# Side chains at the interface of a minibinder and a DUF6794 protein

The target was a DUF6794 domain-containing protein from Flavobacteriaceae, and the sequence used may be only one domain of it. The site combined a largely hydrophobic N-terminal helix, a second helix rich in aromatic residues, and a charged patch.

Target sequence: MKHLITFCMCIISFIAFGQIKNIDMKKQKPKNLTECIQMLDKNLKKQDKEYIKTLTEDEFFMESHFTIGMGIRNEWIRSGNPELVKFFLDQGVKHPDDMSAMILTSYYRYLTNSNN

The binder was an 81-residue minibinder with three helices.

Starting binder: SLRRRMIEAARRIAAERGGEPRPDETPEEFAERLWDAFREILAEFLDELAALAGMSPSEVEEAVRDLFLAWARRVYRELRQ

In silico complex, binder last:
Amino acid sequence: MKHLITFCMCIISFIAFGQIKNIDMKKQKPKNLTECIQMLDKNLKKQDKEYIKTLTEDEFFMESHFTIGMGIRNEWIRSGNPELVKFFLDQGVKHPDDMSAMILTSYYRYLTNSNN
Amino acid sequence: SLRRRMIEAARRIAAERGGEPRPDETPEEFAERLWDAFREILAEFLDELAALAGMSPSEVEEAVRDLFLAWARRVYRELRQ
């Protein structure tokens, strides 16, 4: 029940006010989730990180899916990065959208728990 | 307001179809079932959302479906842990 309402609230906010943009991920080959987090942290500017901290986890997921998330899927998953793909497959995560979702959510939690 | 009207539609659809995970559902089954319910909500507002997004209705529906399924699979996995 509440999940449909949550999605409606987040998607309207994203369409009206979304500010997250694509970032350059070319030639990066992270091997695991920790390296994904480290590389995202290096790729994002301070002002982008401050904006992300103003979002809920669901808002960040929705705003980033077609921007940062697309870069993750195209540059880190589909571009022949077998170590990262194996890391996810070994955990039962088979869909690229779910791989990028786990990466993005883990980064959000890293960023917001560091409180920097 | 669009937000209020969408929330009211979501309450109606959720009351009719439920929205809680079932014991035997996989994340994929849960996400597709929830999408079937949400698609009814989306259909009522698709033209307005498309205008707001500056996209065609079909582009909006395709993008929202992809996002919704990924989000719903993740919601299910988090609830099971």
């Amino acid at each position: 029940m509440k999940h449909l309402i949550t999605f409606c609230m987040c998607i309207i906010s994203f369409i009206a006010f979304g500010q997250i943009k694509n970032i350059d991920m070319k030639k990066q080959k992270p091997k695991n989730l920790t390296e994904c987090i480290q590389m995202l942290d290096k790729n994002l500017k301070k002002q982008d990180k401050e904006y992300i901290k103003t979002l809920t986890e669901d808002e960040f997921f929705m705003e980033s899916h077609f921007t940062i998330g697309m870069g993750i899927r195209n540059e880190w998953i589909r571009s022949g990065n077998p170590e990262l793909v194996k890391f996810f497959l070994d955990q039962g995560v088979k869909h690229p959208d779910d791989m990028s979702a786990m990466i993005l959510t883990s980064y959000y939690r890293y960023l917001t728990n560091s409180n920097n | 307001s669009l937000r209020r009207r969408m929330i009211e539609a979501a309450r109606r659809i959720a009351a009719e179809r439920g929205g809680e995970p079932r014991p035997d559902e996989t994340p994929e089954e849960f996400a597709e079932r929830l999408w079937d319910a949400f698609r009814e909500i989306l259909a009522e507002f698709l033209d307005e959302l498309a205008a707001l997004a500056g996209m065609s209705p079909s582009e909006v529906e395709e993008a929202v479906r992809d996002l919704f399924l990924a989000w719903a699979r993740r919601v299910y996995r988090e609830l099971r842990q």

Nothing was measured in a laboratory: both the structures and the effects of the replacements were computed predictions. Each design was made from, and compared with, the working design, meaning the best one up to that point. All replacements were in the binder.

## The charged patch and the surface around target I15

The first design, E78R, reversed the charge of a helix 3 glutamate that formed a salt bridge with target R109. The modelled interaction stayed about the same. The arginine paired with target D58 instead, so one salt bridge may simply have compensated for the other. The binder kept E78.

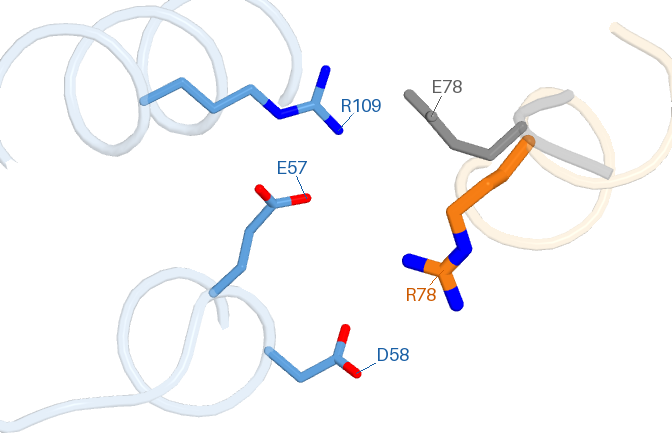
E78R is shown with the old side chain in gray, the new one in orange, and target E57, D58 and R109 in blue. Throughout, dashed lines are the polar contacts of just the one model drawn; the text goes by what most predictions agree on, which may be fewer bonds.

A53T enlarged a helix 2 alanine that only grazed target I15. Predicted binding was essentially unchanged, and the alanine stayed. Threonine made the same marginal contact, while binder L52 lost its packing against I15.

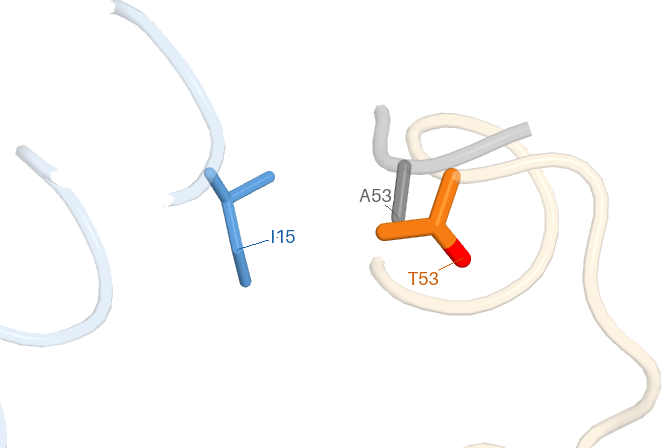
A53T is shown beside target I15.

A63M lengthened a helix 3 side chain that rested on target F66. This brought a predicted gain and became the working design. Methionine reached target F14 and I15 as well as F66, and binder L52, V64 and D66 picked up contacts too. Its flexible, nonpolar chain probably bridged surfaces that alanine could not span.

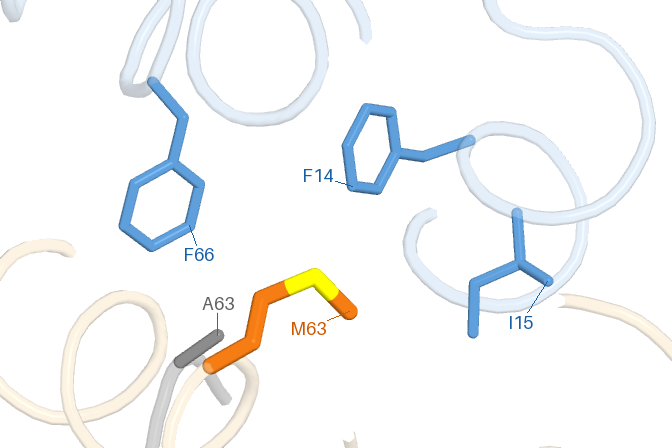
A63M is shown with target F14, I15 and F66.

L52Y replaced a helix 2 leucine lying against target I15 and A16. The design was a poorer predicted binder and was set aside. Tyrosine touched the same residues, but binder M63 lost target I15, suggesting that the ring disturbed the packing nearby.

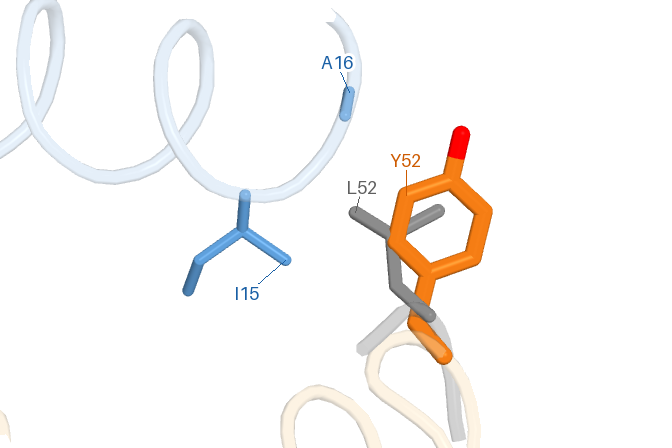
L52Y is shown against target I15 and A16.

## Along the target's N-terminal helix

V75N put an amide in place of a helix 3 valine that contacted target H3. The predicted loss was large, so valine stayed. Asparagine found no stable partner, the binder shifted, and its M6 and I7 lost contacts along the target's N-terminal helix. The small nonpolar contact may have helped to orient the whole binder.

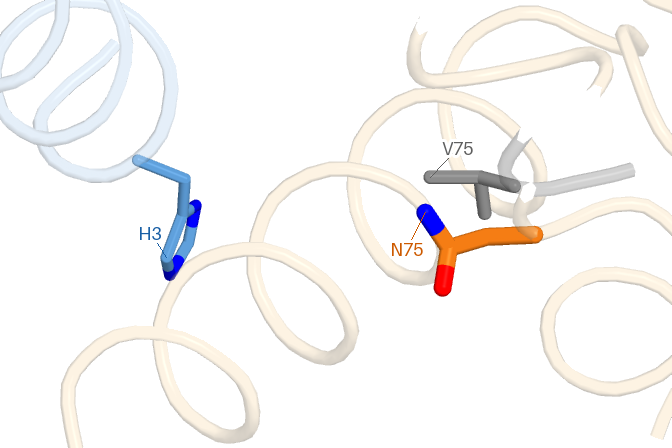
V75N is shown near target H3.

W71T exchanged a helix 3 tryptophan that touched target H3, F7, F61 and M62 and hydrogen-bonded to target D58. The modelled interaction became much weaker, and tryptophan was retained. Of those partners, threonine reached only F7. It was probably too short to stand in for an indole, which offered both a broad surface between target helices and a hydrogen-bond donor.

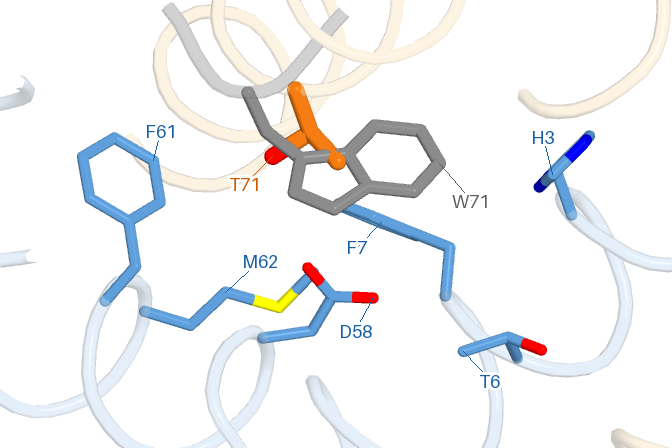
W71T is shown among target H3, T6, F7, D58, F61 and M62.

L2F/F68Y changed a helix 1 leucine that brushed target I12 and a helix 3 phenylalanine seated against target L4 and F7. The pair gave a predicted loss and was dropped. Binder F2 had no consistent contact, while Y68 kept the old partners. A hydroxyl in nonpolar surroundings may have been costly, but neither replacement was tested alone.

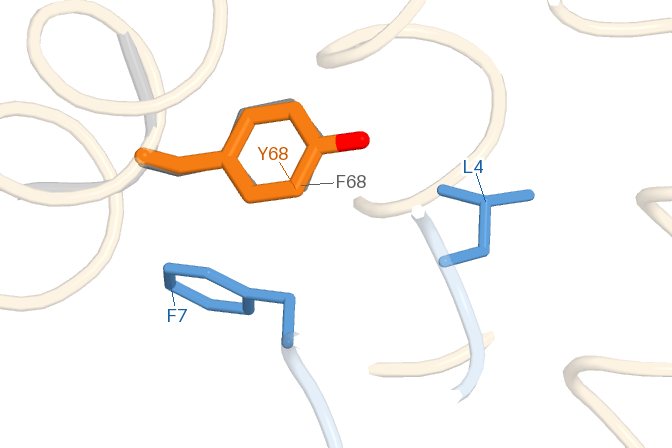
F68Y is shown with target L4 and F7.

M6I altered a helix 1 methionine that lay on target C8 and I12. The result was a poorer predicted binder, so methionine remained. Isoleucine kept both partners, but binder I7 lost target I5 and binder A10 lost target L4. Branching close to the backbone may have changed how the helices fitted together.

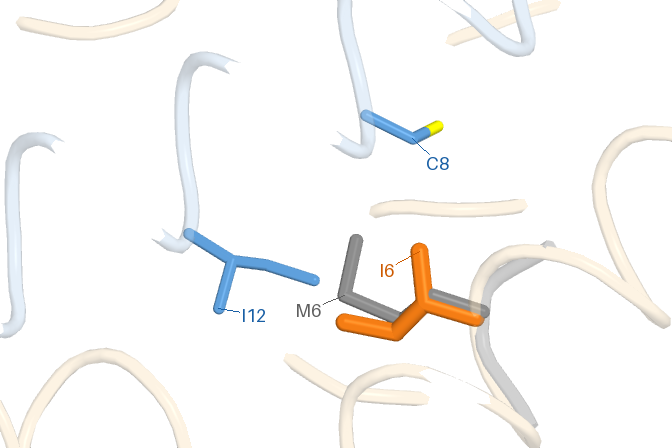
M6I is shown beside target C8 and I12.

## Around target H65, C8 and I11

A70R introduced a positive charge on helix 3, where alanine had only skimmed target F61, H65, D97 and D98. The modelled interaction weakened, and the replacement was discarded. Arginine packed against target F61, H65 and D97 and formed salt bridges with both aspartates. However, binder L67 and W71 lost target F61, and W71 lost its hydrogen bond to target D58. The new contacts were apparently worth less than those they displaced.

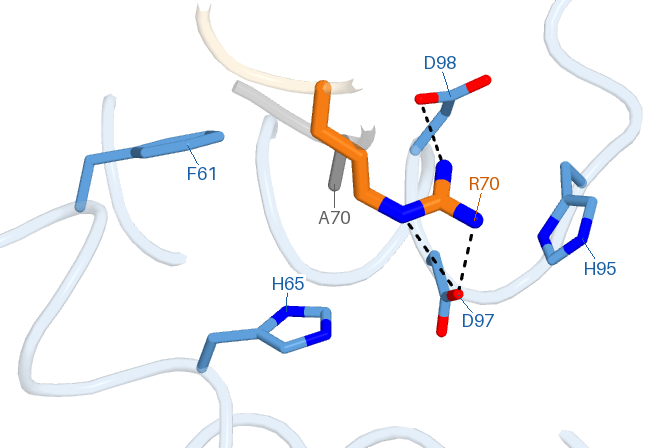
A70R is shown with target F61, H65, H95, D97 and D98.

I41V/R65E shortened a helix 2 isoleucine lightly touching target L4 and C8, and reversed a helix 3 charge with no regular target partner. There was no clear predicted gain or loss, and neither was carried forward. Valine only grazed target C8, and binder E65 stayed unengaged. A new hydrogen bond between binder D66 and target H65 brought no evident net benefit.

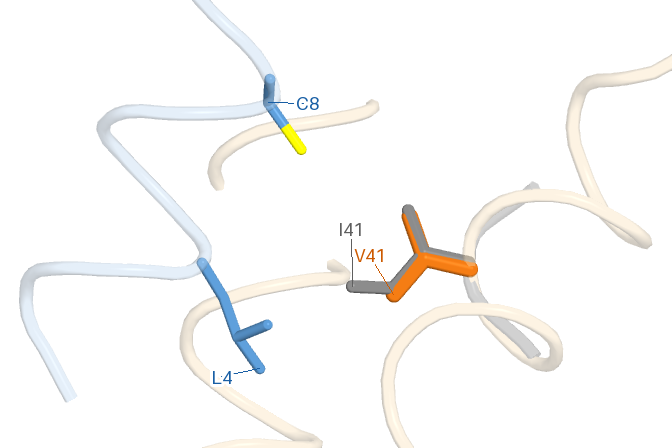
I41V is shown near target L4 and C8.

V64W placed a large aromatic on helix 3, where valine had contacted target F7 and I11. This was a better predicted binder and became the working design. Tryptophan lay on target I11 and I15, and the surroundings rearranged: binder I41 settled against target L4 and C8, while binder M63 lost target F14. The broad ring probably covered this hydrophobic stretch more fully, though the repacking may also have contributed.

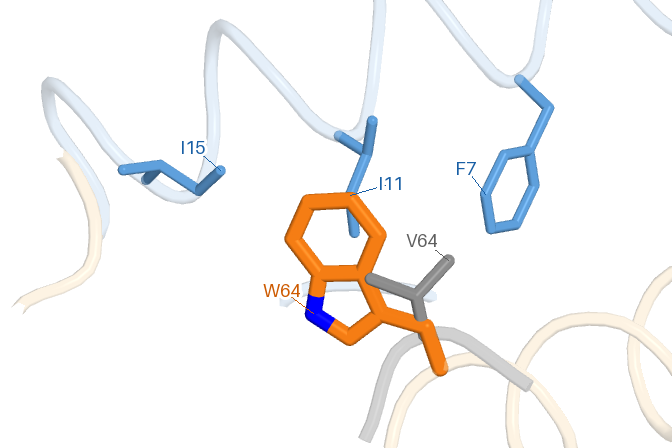
V64W is shown with target F7, I11 and I15.

## The surface formed by target L4, F7 and C8

I41Y enlarged the isoleucine that now packed against target L4 and C8. A large predicted loss followed, and isoleucine was kept. Tyrosine held only C8, and helix 1 contacts were reshuffled, with binder A10 leaving target L4 and I5 for C8. The ring was probably too bulky for this space.

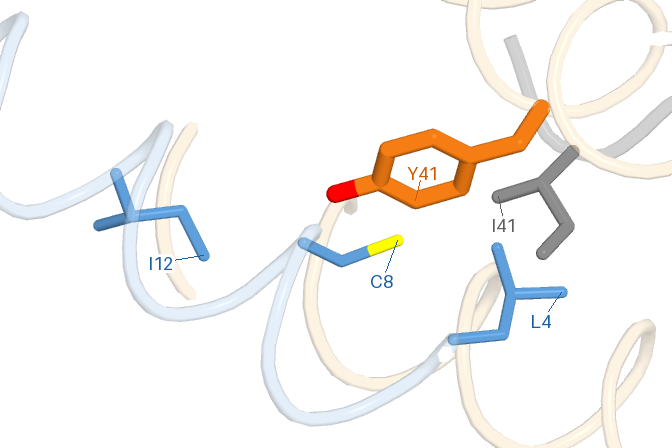
I41Y is shown beside target L4, C8 and I12.

F38L removed a helix 2 aromatic ring that sat against target F7 and C8. The design was a far poorer predicted binder and was not adopted. Leucine reached only F7, and binder A10 and I41 both lost target L4. The smaller side chain likely left this hydrophobic cluster underfilled.

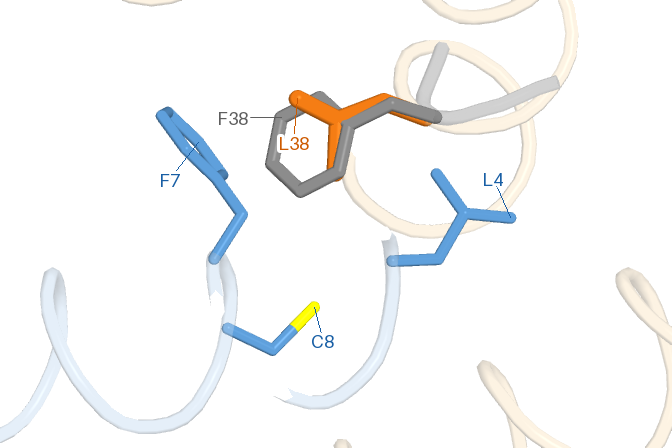
F38L is shown with target L4, F7 and C8.

F68W expanded the helix 3 ring that contacted target L4 and F7. The modelled interaction grew much weaker, so phenylalanine stayed. Tryptophan kept both partners, and the contacts did not explain the loss. A tight limit on ring size or polarity would fit both this result and L2F/F68Y.

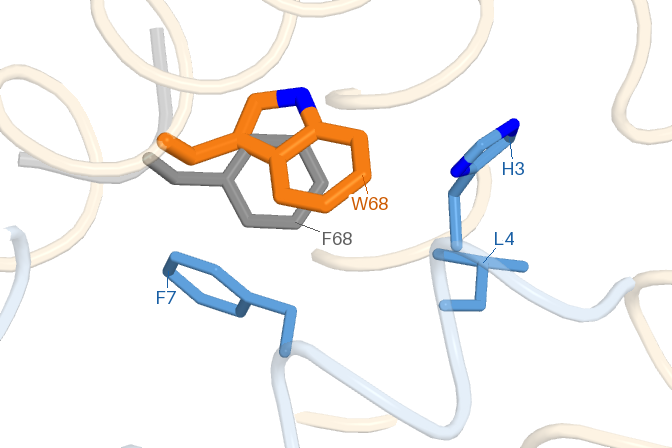
F68W is shown near target H3, L4 and F7.

## The middle of binder helix 3 and the target's N terminus

R22D/W64P changed a loop arginine with no lasting target contact and the tryptophan lying on target I11 and I15. The pair produced a large predicted loss and was rejected. Neither new residue engaged the target consistently. Proline removed the ring and tends to disrupt helices, making it the likelier cause, although its effect was not separated from that of R22D.

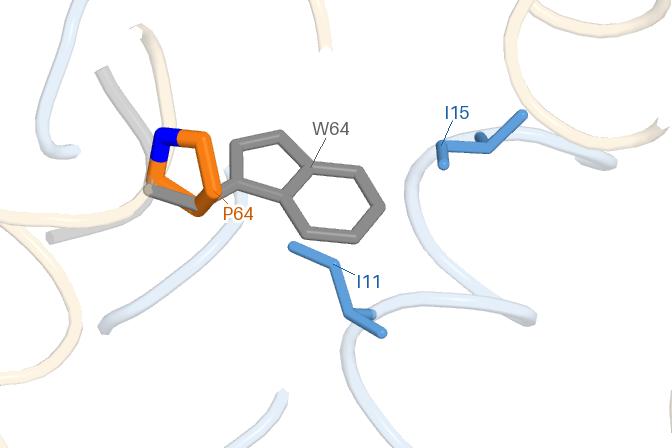
W64P is shown with target I11 and I15.

L67M replaced a leucine nestled among target F7, F61, M62, H65 and F66. Predicted binding held about level, and leucine remained. Methionine kept all of those partners except F61, suggesting that another nonpolar chain of similar size could fill the pocket.

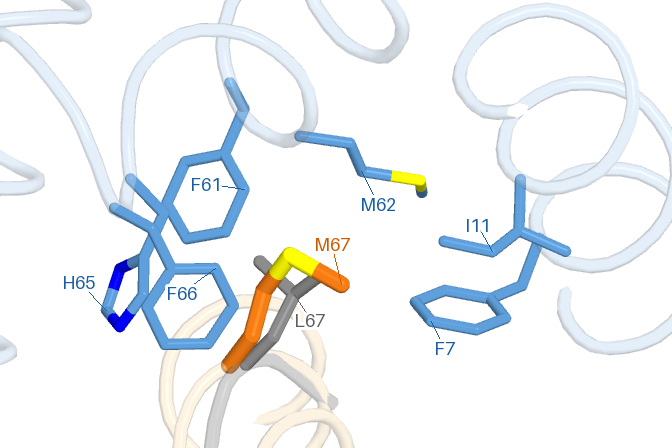
L67M is shown among target F7, I11, F61, M62, H65 and F66.

A14S/M63A added a hydroxyl to a helix 1 alanine touching target M1 and restored alanine at binder position 63, where methionine by then packed only against target F66. The modelled interaction strengthened, and both replacements entered the working design. Serine kept the M1 contact and hydrogen-bonded to that residue's backbone, while alanine still reached F66. The hydrogen bond may have helped, and binder W64 may have made the methionine redundant by covering target I15, but neither replacement could be credited alone.

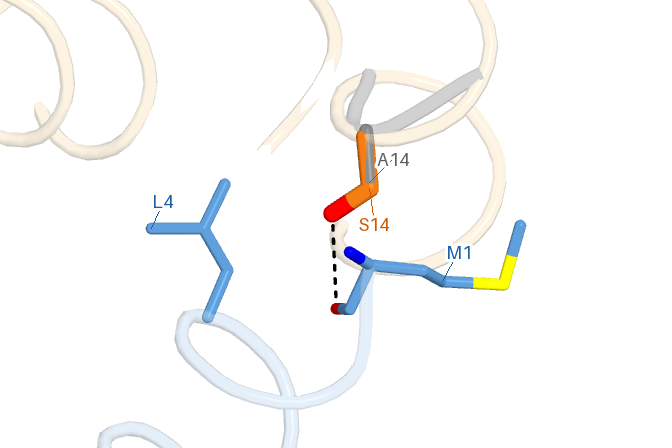
A14S is shown beside target M1 and L4.

L67D substituted a carboxylate for the leucine surrounded by target F7, F61, M62, H65 and F66. The predicted loss was large, and leucine was kept. The binder could not be placed reliably, so no new contacts could be read. Since methionine had been tolerated, the likely problem was burying a short, charged side chain in a mostly nonpolar pocket.

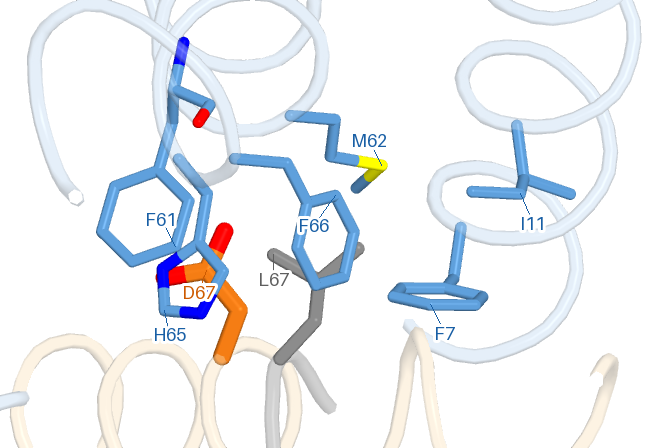
L67D is overlaid on the earlier design's pose, with target F7, I11, F61, M62, H65 and F66.

## The interface as a whole

The best design was the one produced by A14S/M63A, a far better predicted binder than the start. Because position 63 had returned to alanine, its net replacements were A14S/V64W.

Final binder: SLRRRMIEAARRISAERGGEPRPDETPEEFAERLWDAFREILAEFLDELAALAGMSPSEVEEAWRDLFLAWARRVYRELRQ

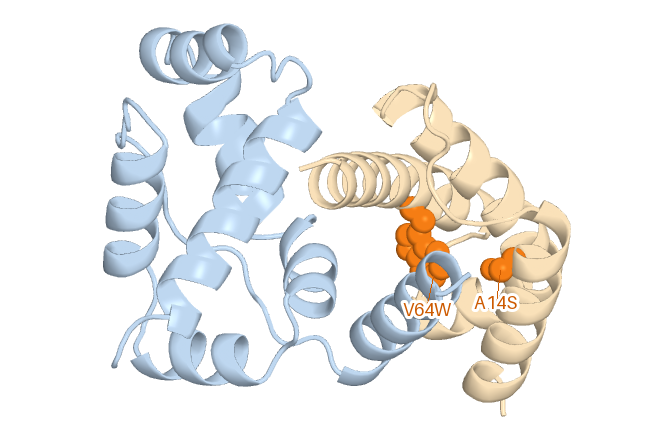
The final complex is shown with the target in pale blue, the binder in pale orange, and the side chains that differ from the start as orange spheres.

The predictions favored a closely fitted hydrophobic interface centered on binder helix 3. That meant tryptophan at 64 over target I11 and I15, leucine or methionine at 67, phenylalanine at 68, tryptophan at 71 between the target helices, and valine at 75 against target H3. On the other binder helices they favored M6, F38, L52 and an aliphatic side chain at 41. Serine at 14 was favored together with alanine at 63, whereas methionine at 63 had helped while position 64 was still valine.

The predictions disfavored shrinking binder F38 or W71, branching at 6, larger rings at 41, 52 or 68, an amide at 75, a negative charge at 67 and probably proline at 64. New salt bridges from 70 or 78 brought no predicted gain, so preserving the nonpolar packing appeared to matter more than pairing with the target's charges.